# Side-chain swaps in an antibody Fv against a *Fontibacillus solani* leucine-rich repeat protein

The Fv covered a surface of loops on a leucine-rich repeat domain-containing protein from *Fontibacillus solani*, where exposed histidine and phenylalanine rings lay between an acidic patch and a largely basic one. All structures and binding outcomes were estimated by computation, and none was measured.

Target sequence, possibly a single domain: MISVHIPEGVTTIGEAAFHFCENLEYVNIPKSMMHIGRNAFDKCNRLQTITIPSDTISIGEAAFCNKGLQSIEVDENNPYYSSEDGILFNKDKTTLLAYPSQRKRPFYLVPSSVTEIADCDRMADIGQIFIPASVTKIGDDAFLGGIVMSIQTTLRIQARMGTCLIKIKPI

Starting Fv: VH: QVQLVESGGGVVQPGRSLRLSCAASGFTFSRASMHWVRQAPGKGLEWVALILKKSTVKYYSDSVKGRFTISRDNSKNTLYLQLKSLRPDDTAVYYCVGKHRSPSGEEVHHWGQGTLVTVSS VL: DIQMTQSPSSLSASIGDRVTITCRASRHLSDGVNWYQHKPGRAPKLLIYETSNLAAGVPSRFSGSGSGTDFTFTISSLQPEDFATYYCQQEDSAQHAFGGGTKVDIK

Modelled complex:
Amino acid sequence: MISVHIPEGVTTIGEAAFHFCENLEYVNIPKSMMHIGRNAFDKCNRLQTITIPSDTISIGEAAFCNKGLQSIEVDENNPYYSSEDGILFNKDKTTLLAYPSQRKRPFYLVPSSVTEIADCDRMADIGQIFIPASVTKIGDDAFLGGIVMSIQTTLRIQARMGTCLIKIKPI
Amino acid sequence: QVQLVESGGGVVQPGRSLRLSCAASGFTFSRASMHWVRQAPGKGLEWVALILKKSTVKYYSDSVKGRFTISRDNSKNTLYLQLKSLRPDDTAVYYCVGKHRSPSGEEVHHWGQGTLVTVSS
Amino acid sequence: DIQMTQSPSSLSASIGDRVTITCRASRHLSDGVNWYQHKPGRAPKLLIYETSNLAAGVPSRFSGSGSGTDFTFTISSLQPEDFATYYCQQEDSAQHAFGGGTKVDIK
């Protein structure tokens, strides 16, 4: 097991600090952590879980776009971010920020509060995803490689109560 | 049409420097990771360097680390490679490569035609 | 870092033949491999990405498979335009290493 223990008092994980750390299995994020840089844990393909503390105020683009994550948890007292069922959101759940690629579920219902799905450069392993009518913006790289033409078709077809069906092609 | 056009190659003596440029058009440059790949005469492809999209994050092959610097200017749609302390075994065709995903999620690579760098004593 | 061993280094084949090329990584790959075609005097071309996905506009006679450390590239029925050198590449580590290449020649 390869692990990293970041000392209490460290406030910043820099841009790409653990990029391509493909053997990293565990990292503690100390309570003092305020900033997690863009791409910080990108390509950390053995990192399965991460917990975001209450003092974290910024998470850079693609910080958690790796193939190993099963769950991202956020301290409930964090005023900027939240998590639900291991999925990362902003606090009010209007933006879906990261879906862990190893979250093994046959389907996912995007919450009706969500209006935007952010970019992530990693393919999510989702069987079916239901995107509600409230979503008006989907990042160009969201669910990378898994949503082809059917997103536009499915978003125009509301099957039930604002839910739409998108089928993600197998990798 | 998508184009990547390399320039700046030429014949130089060992120990000298060159700067390669790659002008990009026909795709959204800022959404692509950019790479340099080279091929020495009679040899296979060798990855040289990459720079992430929207980023200052850079990686180099061990053969060029400390001597080459990759950079990009997204406002000019241009990729650069500064080659310092050139050696005869740096002699190669240098390819500019852009890698991105299409709106439909397909991986797309764009390659330039290459620029020849010859390092001769 | 991750070394890519590609075999064979060359082969001779006739039009219509099934061609198989292998690539072995020195350790387990999570992201799989890309496969490229390179003809003299031309830029390399992406054929297959992430082990088995066909790039846009690439004929279906090309295919890829494998996982972990062992990857296979296949041309189901060789055509005249397929005589080229083929390369695998990994992107799991920062060193985006290519295999040594396989030259496919006319018999």

Numbering is sequential along each chain. Binder residues are marked VH or VL, and unmarked residues belong to the target. Each candidate was built on and compared with the baseline, the best design up to that point.

## Candidate 1

VH Lys53→Leu replaced a CDR-H2 lysine that formed salt bridges with target Asp121 and Asp141. With this swap in place, predicted binding was far weaker than for the baseline. No reliable complex emerged. Leucine cannot pair with carboxylates, so the loss of these bridges was the likely cause.

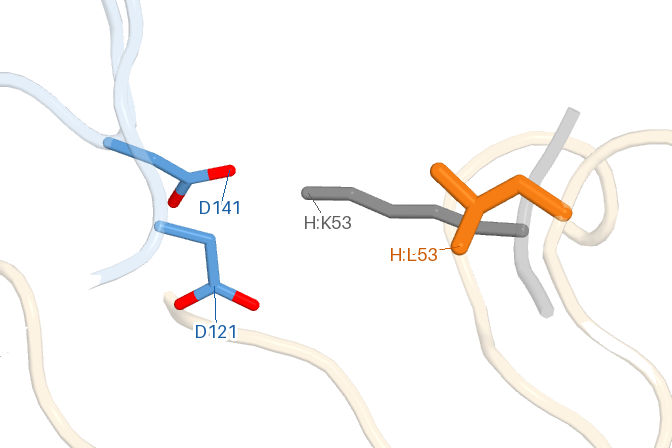
VH Lys53→Leu beside target Asp121 and Asp141, with the old side chain gray, the new one orange and target residues blue. Throughout, dashed lines are the polar contacts of just the one model drawn; some don't hold up in repeat predictions, and the text doesn't count them.

## Candidate 2

VH Leu52→Gly/VH Arg101→Phe/VL Glu50→Gln altered a leucine resting on target His19 and Asn39, a CDR-H3 arginine against Leu144, and a glutamate without a stable partner. The predicted consequence was much worse binding. The Fv could not be placed with confidence. Glycine removed a packing side chain and phenylalanine a charge, but their effects could not be separated.

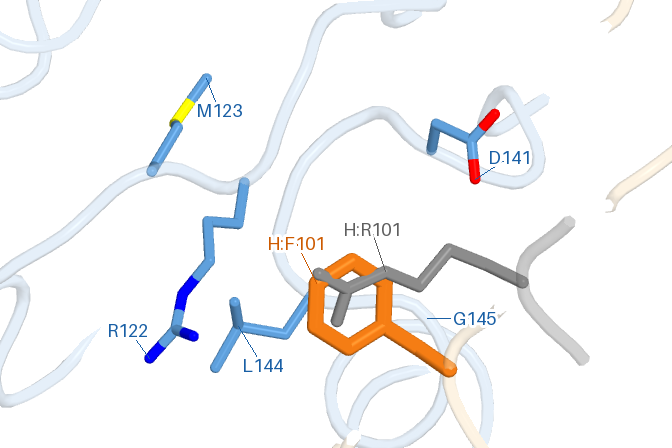
VH Arg101→Phe near target Arg122, Asp141 and Leu144.

## Candidate 3

VL Ser30→Arg lengthened a CDR-L1 residue that lay against target Asn45. Overall, predicted binding was unaffected. The arginine hydrogen-bonded to the Asn45 backbone and packed against Asn45 and Arg46, but repulsion from the latter may have cancelled the benefit.

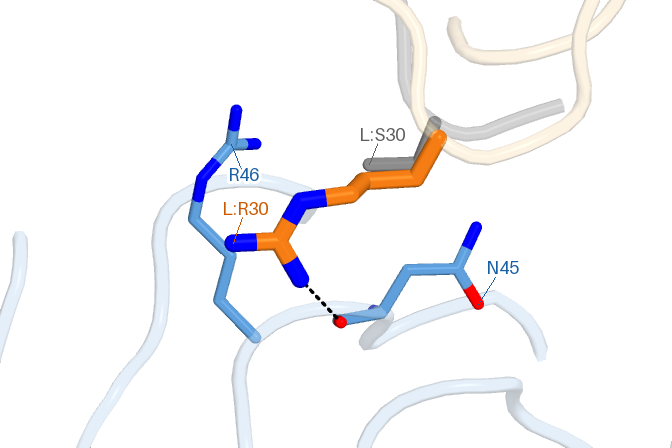
VL Ser30→Arg with target Asn45 and Arg46.

## Candidate 4

VH Leu52→Gln/VH Lys53→Asp/VH Arg101→Leu changed the residues contacting target His19 and Asn39, Asp121 and Asp141, and Leu144, respectively. The computed verdict was sharply worsened binding. No dependable binding mode was found. Since losing VH Lys53 alone had been damaging, an acid facing the two aspartates could plausibly explain the result by itself.

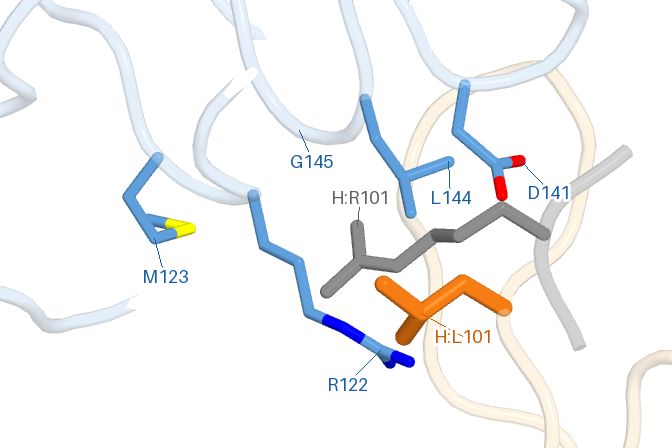
VH Arg101→Leu near target Met123, Asp141 and Leu144.

## Candidate 5

VH Leu52→Ile/VH Ser104→Gly/VL Asp92→Tyr replaced the leucine on target His19 and Asn39, a serine with no lasting contact, and a CDR-L3 aspartate grazing Phe20, Glu22, Lys43 and Asn45. For predicted binding, the combination was neutral.

The isoleucine retained His19, the glycine brushed Gly145, and the tyrosine packed against Glu22, hydrogen-bonding to its backbone and to Asn23. VH Lys54 gained a salt bridge with Asp119. However, VL Ser30 left Asn45, and VL Asp31 lost its Lys43 bridge and its packing against Lys67, so gains and losses may have balanced.

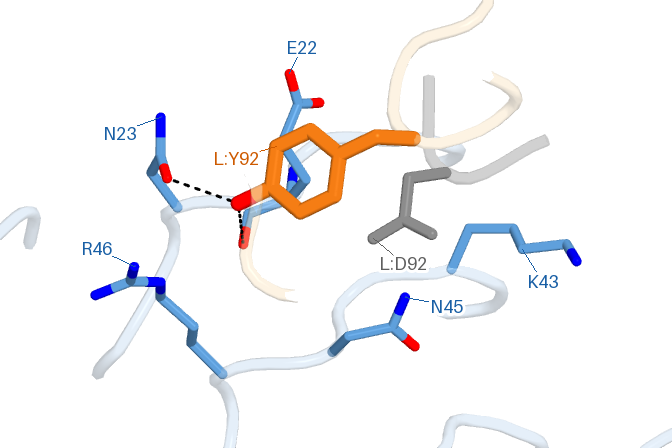
VL Asp92→Tyr among target Glu22, Asn23, Lys43 and Asn45.

## Candidate 6

VH Leu52→Ile was tested alone, at the position touching target His19 and Asn39. With it in place, modelled binding was stronger than for the baseline, and the swap was carried forward.

The isoleucine packed only against His19, while VH Lys54 again reached Asp119. Branching nearer the backbone may have seated CDR-H2 better against the acidic patch. By inference, the other swaps in candidate 5 had together masked this benefit.

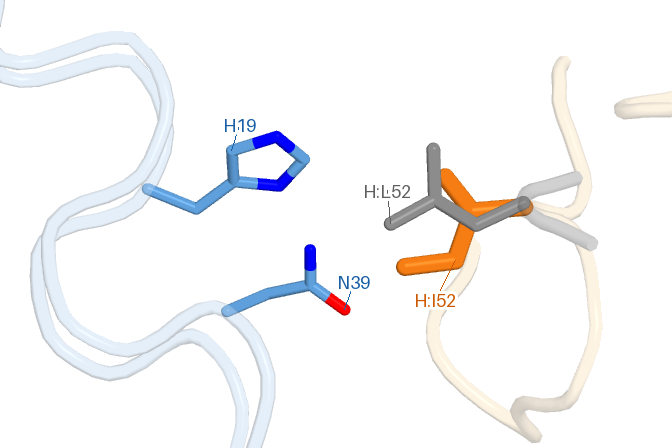
VH Leu52→Ile with target His19 and Asn39.

## Candidate 7

VH Tyr59→Lys/VH Arg101→Tyr/VH Ser104→Asn replaced a tyrosine that hydrogen-bonded to target His19 and packed against His19 and Phe20, the arginine on Leu144, and the unengaged serine. The predicted effect was far poorer binding.

The lysine still touched His19 but lost the hydrogen bond and Phe20. The new tyrosine kept Leu144, and the asparagine found no partner. Lost aromatic packing was a plausible cause, although removing the arginine's charge may also have mattered.

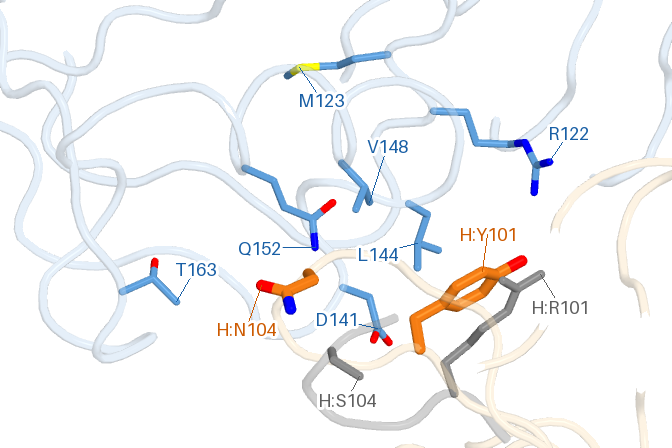
VH Arg101→Tyr/VH Ser104→Asn near target Asp141, Leu144, Val148 and Gln152.

## Candidate 8

VH Ser30→Ile/VL His28→Trp/VL Thr51→Ala changed a CDR-L1 histidine that only skimmed target Arg46, plus two residues without stable contacts. The net prediction was improved binding, and all three swaps entered the baseline.

The tryptophan packed against Arg46, while the isoleucine and alanine remained unengaged. VL Asp92 gained a hydrogen bond to Asn45 and a salt bridge with Lys67, whereas VL Asp31 lost its Lys43 bridge, Asn45 hydrogen bond and Lys67 packing. A broad indole suits an arginine side chain and may have contributed, but no swap was isolated.

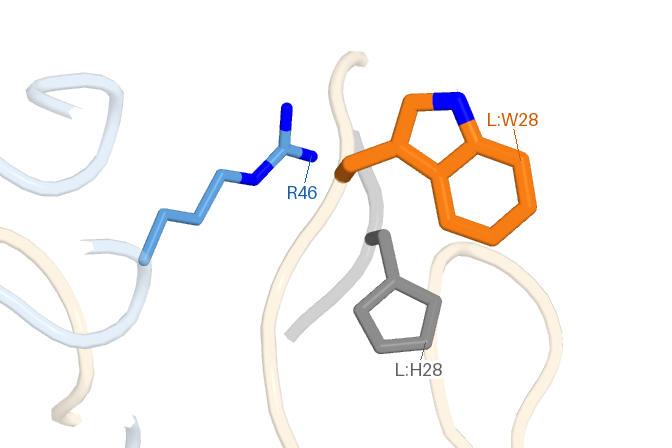
VL His28→Trp with target Arg46.

## Candidate 9

VH Ser104→Gly removed a CDR-H3 side chain that had no persistent target contact. The computed verdict was steady binding. Glycine made no lasting contact either, suggesting that the hydroxyl was dispensable.

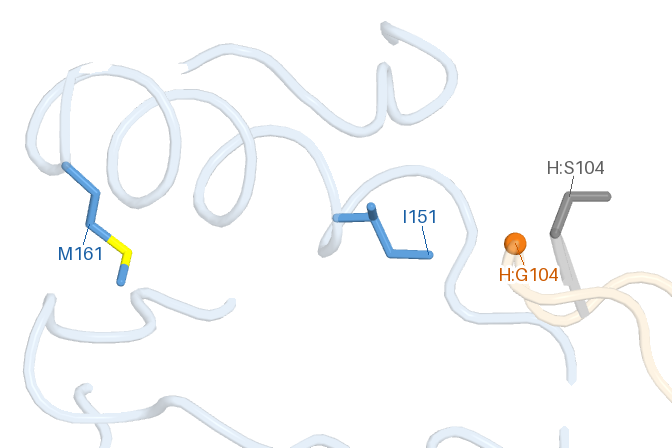
VH Ser104→Gly near target Ile151 and Met161.

## Candidate 10

VH Thr56→Asp put a charge at a CDR-H2 position that did not engage the target. For predicted binding, it was neutral. VL Trp28 picked up a contact with target Asn45, but the aspartate made none, probably lying too far away for its charge to matter.

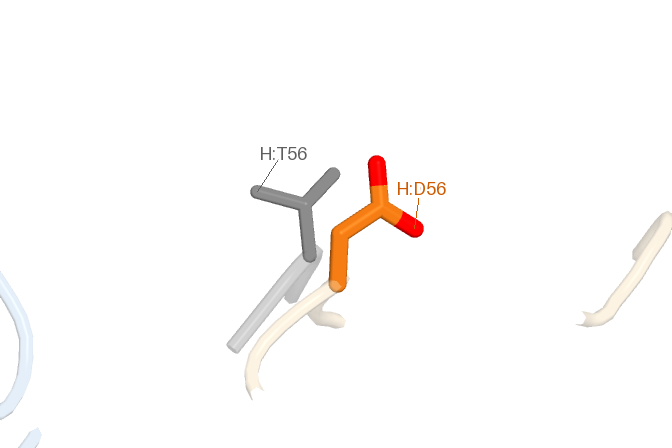
VH Thr56→Asp, with no target residue close enough to draw.

## Candidate 11

VH Ile52→Glu/VL Asp92→Tyr/VL Ser93→Asn replaced the isoleucine on target His19, the aspartate bonded to Asn45 and Lys67, and a serine skimming Phe20 and Glu22. With these in place, predicted binding fell far below the baseline. The complex could not be modelled reliably. An acid at a hydrophobic packing position and the loss of a salt bridge were both possible causes.

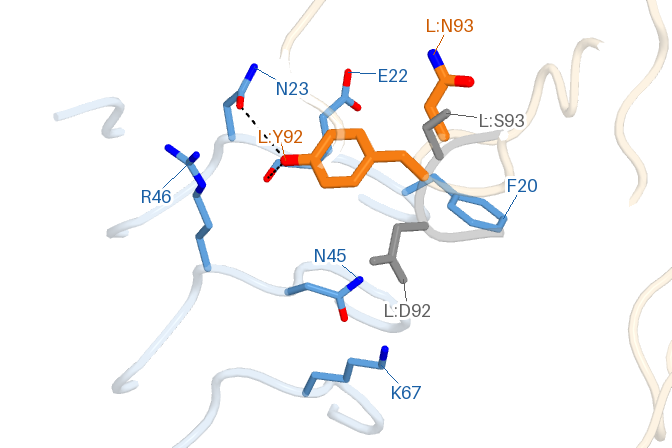
VL Asp92→Tyr/VL Ser93→Asn near target Phe20, Glu22, Asn45 and Lys67.

## Candidate 12

VH Arg101→Tyr/VL Ser30→Trp/VL Ala94→Phe placed aromatic rings at positions touching target Leu144, Asn45 and Phe20, respectively. The modelled consequence was much weaker binding.

The tyrosine packed against Leu144 and Gly145, the tryptophan against Lys67 instead of Asn45, and the phenylalanine against Phe20. These contacts did not explain the drop, although crowding or the missing arginine charge might.

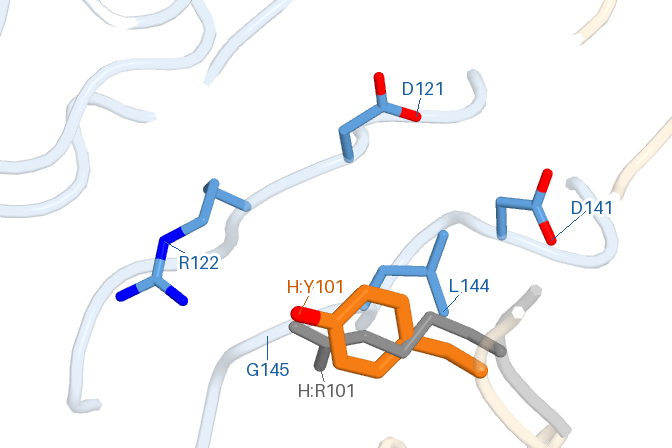
VH Arg101→Tyr near target Asp121, Asp141, Leu144 and Gly145.

## Candidate 13

VL Leu29→Val shortened a CDR-L1 residue with no stable target contact. Overall, predicted binding held. The valine stayed unengaged, while VL Trp28 reached target Asn45 and VL Ser93 hydrogen-bonded to Glu22, additions that apparently counted for little.

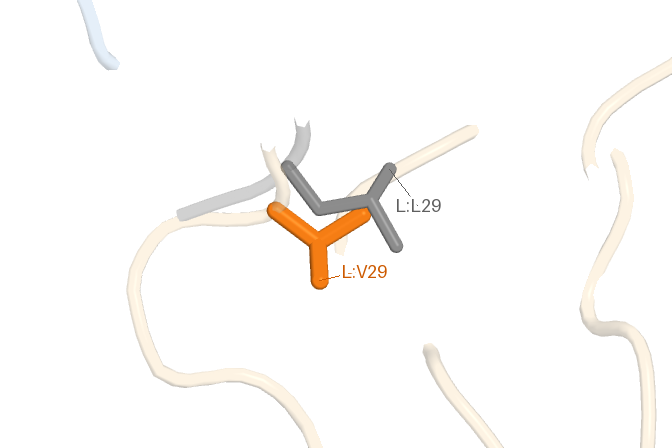
VL Leu29→Val, with no target residue near enough to show.

## Candidate 14

VH Tyr59→Leu/VL Glu91→Leu/VL Asp92→Glu altered the tyrosine on target His19 and Phe20, a glutamate by then only grazing Phe20 and Lys43, and the aspartate bonded to Asn45 and Lys67. The computed verdict was greatly worsened binding. No trustworthy arrangement of the complex resulted. As in candidate 7, losing the tyrosine's ring and hydroxyl was a suspect, though the VL swaps could not be excluded.

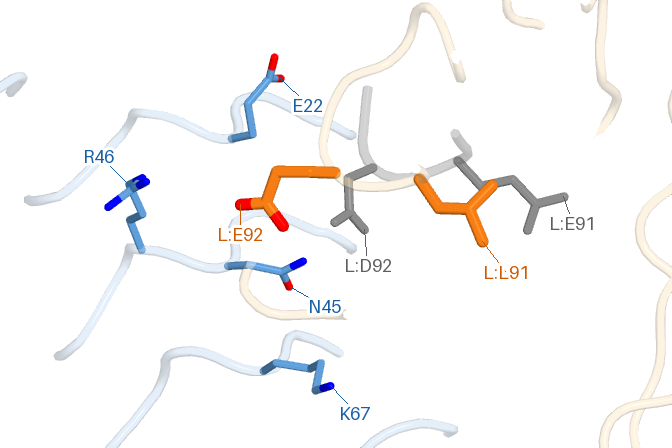
VL Glu91→Leu/VL Asp92→Glu near target Glu22, Asn45, Arg46 and Lys67.

## Candidate 15

VH Lys54→Glu reversed the charge of a CDR-H2 residue that formed salt bridges with target Glu61 and Asp119. For predicted binding, this was detrimental. Both bridges disappeared and the glutamate sat close to Glu61, probably exchanging attraction for repulsion. An added contact between VL Trp28 and Asn45 did not compensate.

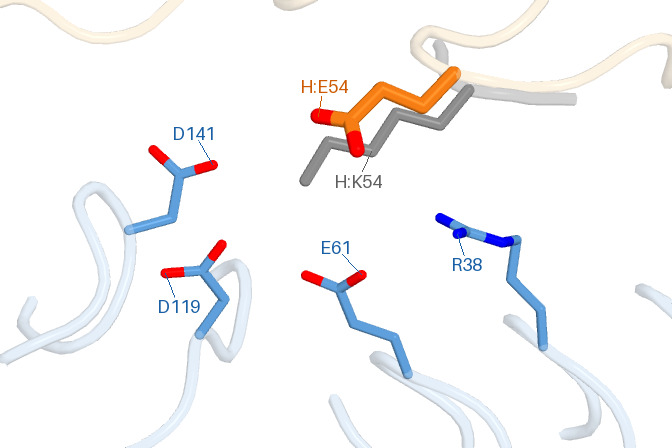
VH Lys54→Glu with target Arg38, Glu61 and Asp119.

## Candidate 16

VH Lys54→Tyr/VH Thr56→Asp/VL Asp92→Tyr replaced the lysine bridging target Glu61 and Asp119, the unengaged threonine, and the aspartate bonded to Asn45 and Lys67. With these swaps in place, binding was predicted to be far weaker. The Fv had no well-defined position on the target. Since VH Thr56→Asp alone had been neutral, removing salt bridges from both chains was the likelier cause.

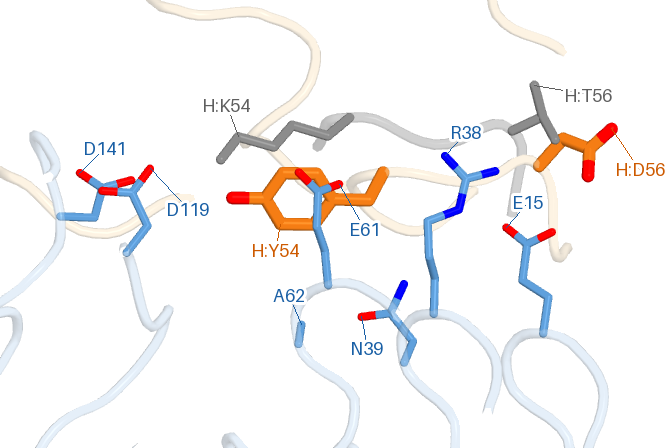
VH Lys54→Tyr/VH Thr56→Asp near target Glu15, Arg38, Glu61 and Asp119.

## The final design and what the target favored

The best design was candidate 8, carrying VH Ser30→Ile/VH Leu52→Ile/VL His28→Trp/VL Thr51→Ala. Its predicted binding was far better than that of the starting Fv, and its interface was modelled with moderate confidence.

Final Fv: VH: QVQLVESGGGVVQPGRSLRLSCAASGFTFIRASMHWVRQAPGKGLEWVALIIKKSTVKYYSDSVKGRFTISRDNSKNTLYLQLKSLRPDDTAVYYCVGKHRSPSGEEVHHWGQGTLVTVSS VL: DIQMTQSPSSLSASIGDRVTITCRASRWLSDGVNWYQHKPGRAPKLLIYEASNLAAGVPSRFSGSGSGTDFTFTISSLQPEDFATYYCQQEDSAQHAFGGGTKVDIK

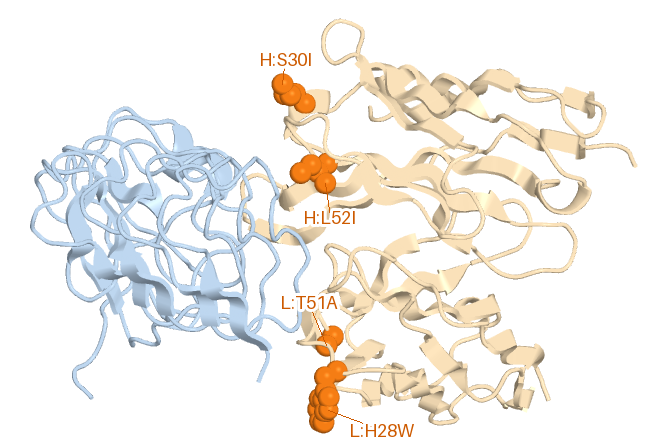
The final complex, with the target pale blue, the binder pale orange and side chains that differ from the start as orange spheres.

The predictions favored positive charge against the acidic patch. Single swaps supported VH Lys53 facing target Asp121 and Asp141, and VH Lys54 facing Glu61 and Asp119. VH Arg31 also bridged to Asp140 but was never varied.

Around target His19 and Phe20, they favored close packing, with isoleucine preferred to leucine at VH 52. VH Tyr59 supplied a ring and a hydrogen bond, and VL Ala94 and VL His96 also lay against Phe20. On the basic side, the favored arrangement had VL Trp28 on Arg46, with VL Asp31 and VL Asp92 paired with Lys67, although the tryptophan's own contribution was not established.

The predictions argued most directly against removing the charge of VH Lys53 or reversing that of VH Lys54. Replacing VH Tyr59 or VH Arg101, or placing glycine or a polar residue at VH 52, always accompanied large predicted losses, but only in combinations. Single swaps at the unengaged positions VH 56, VH 104 and VL 29 offered no predicted advantage.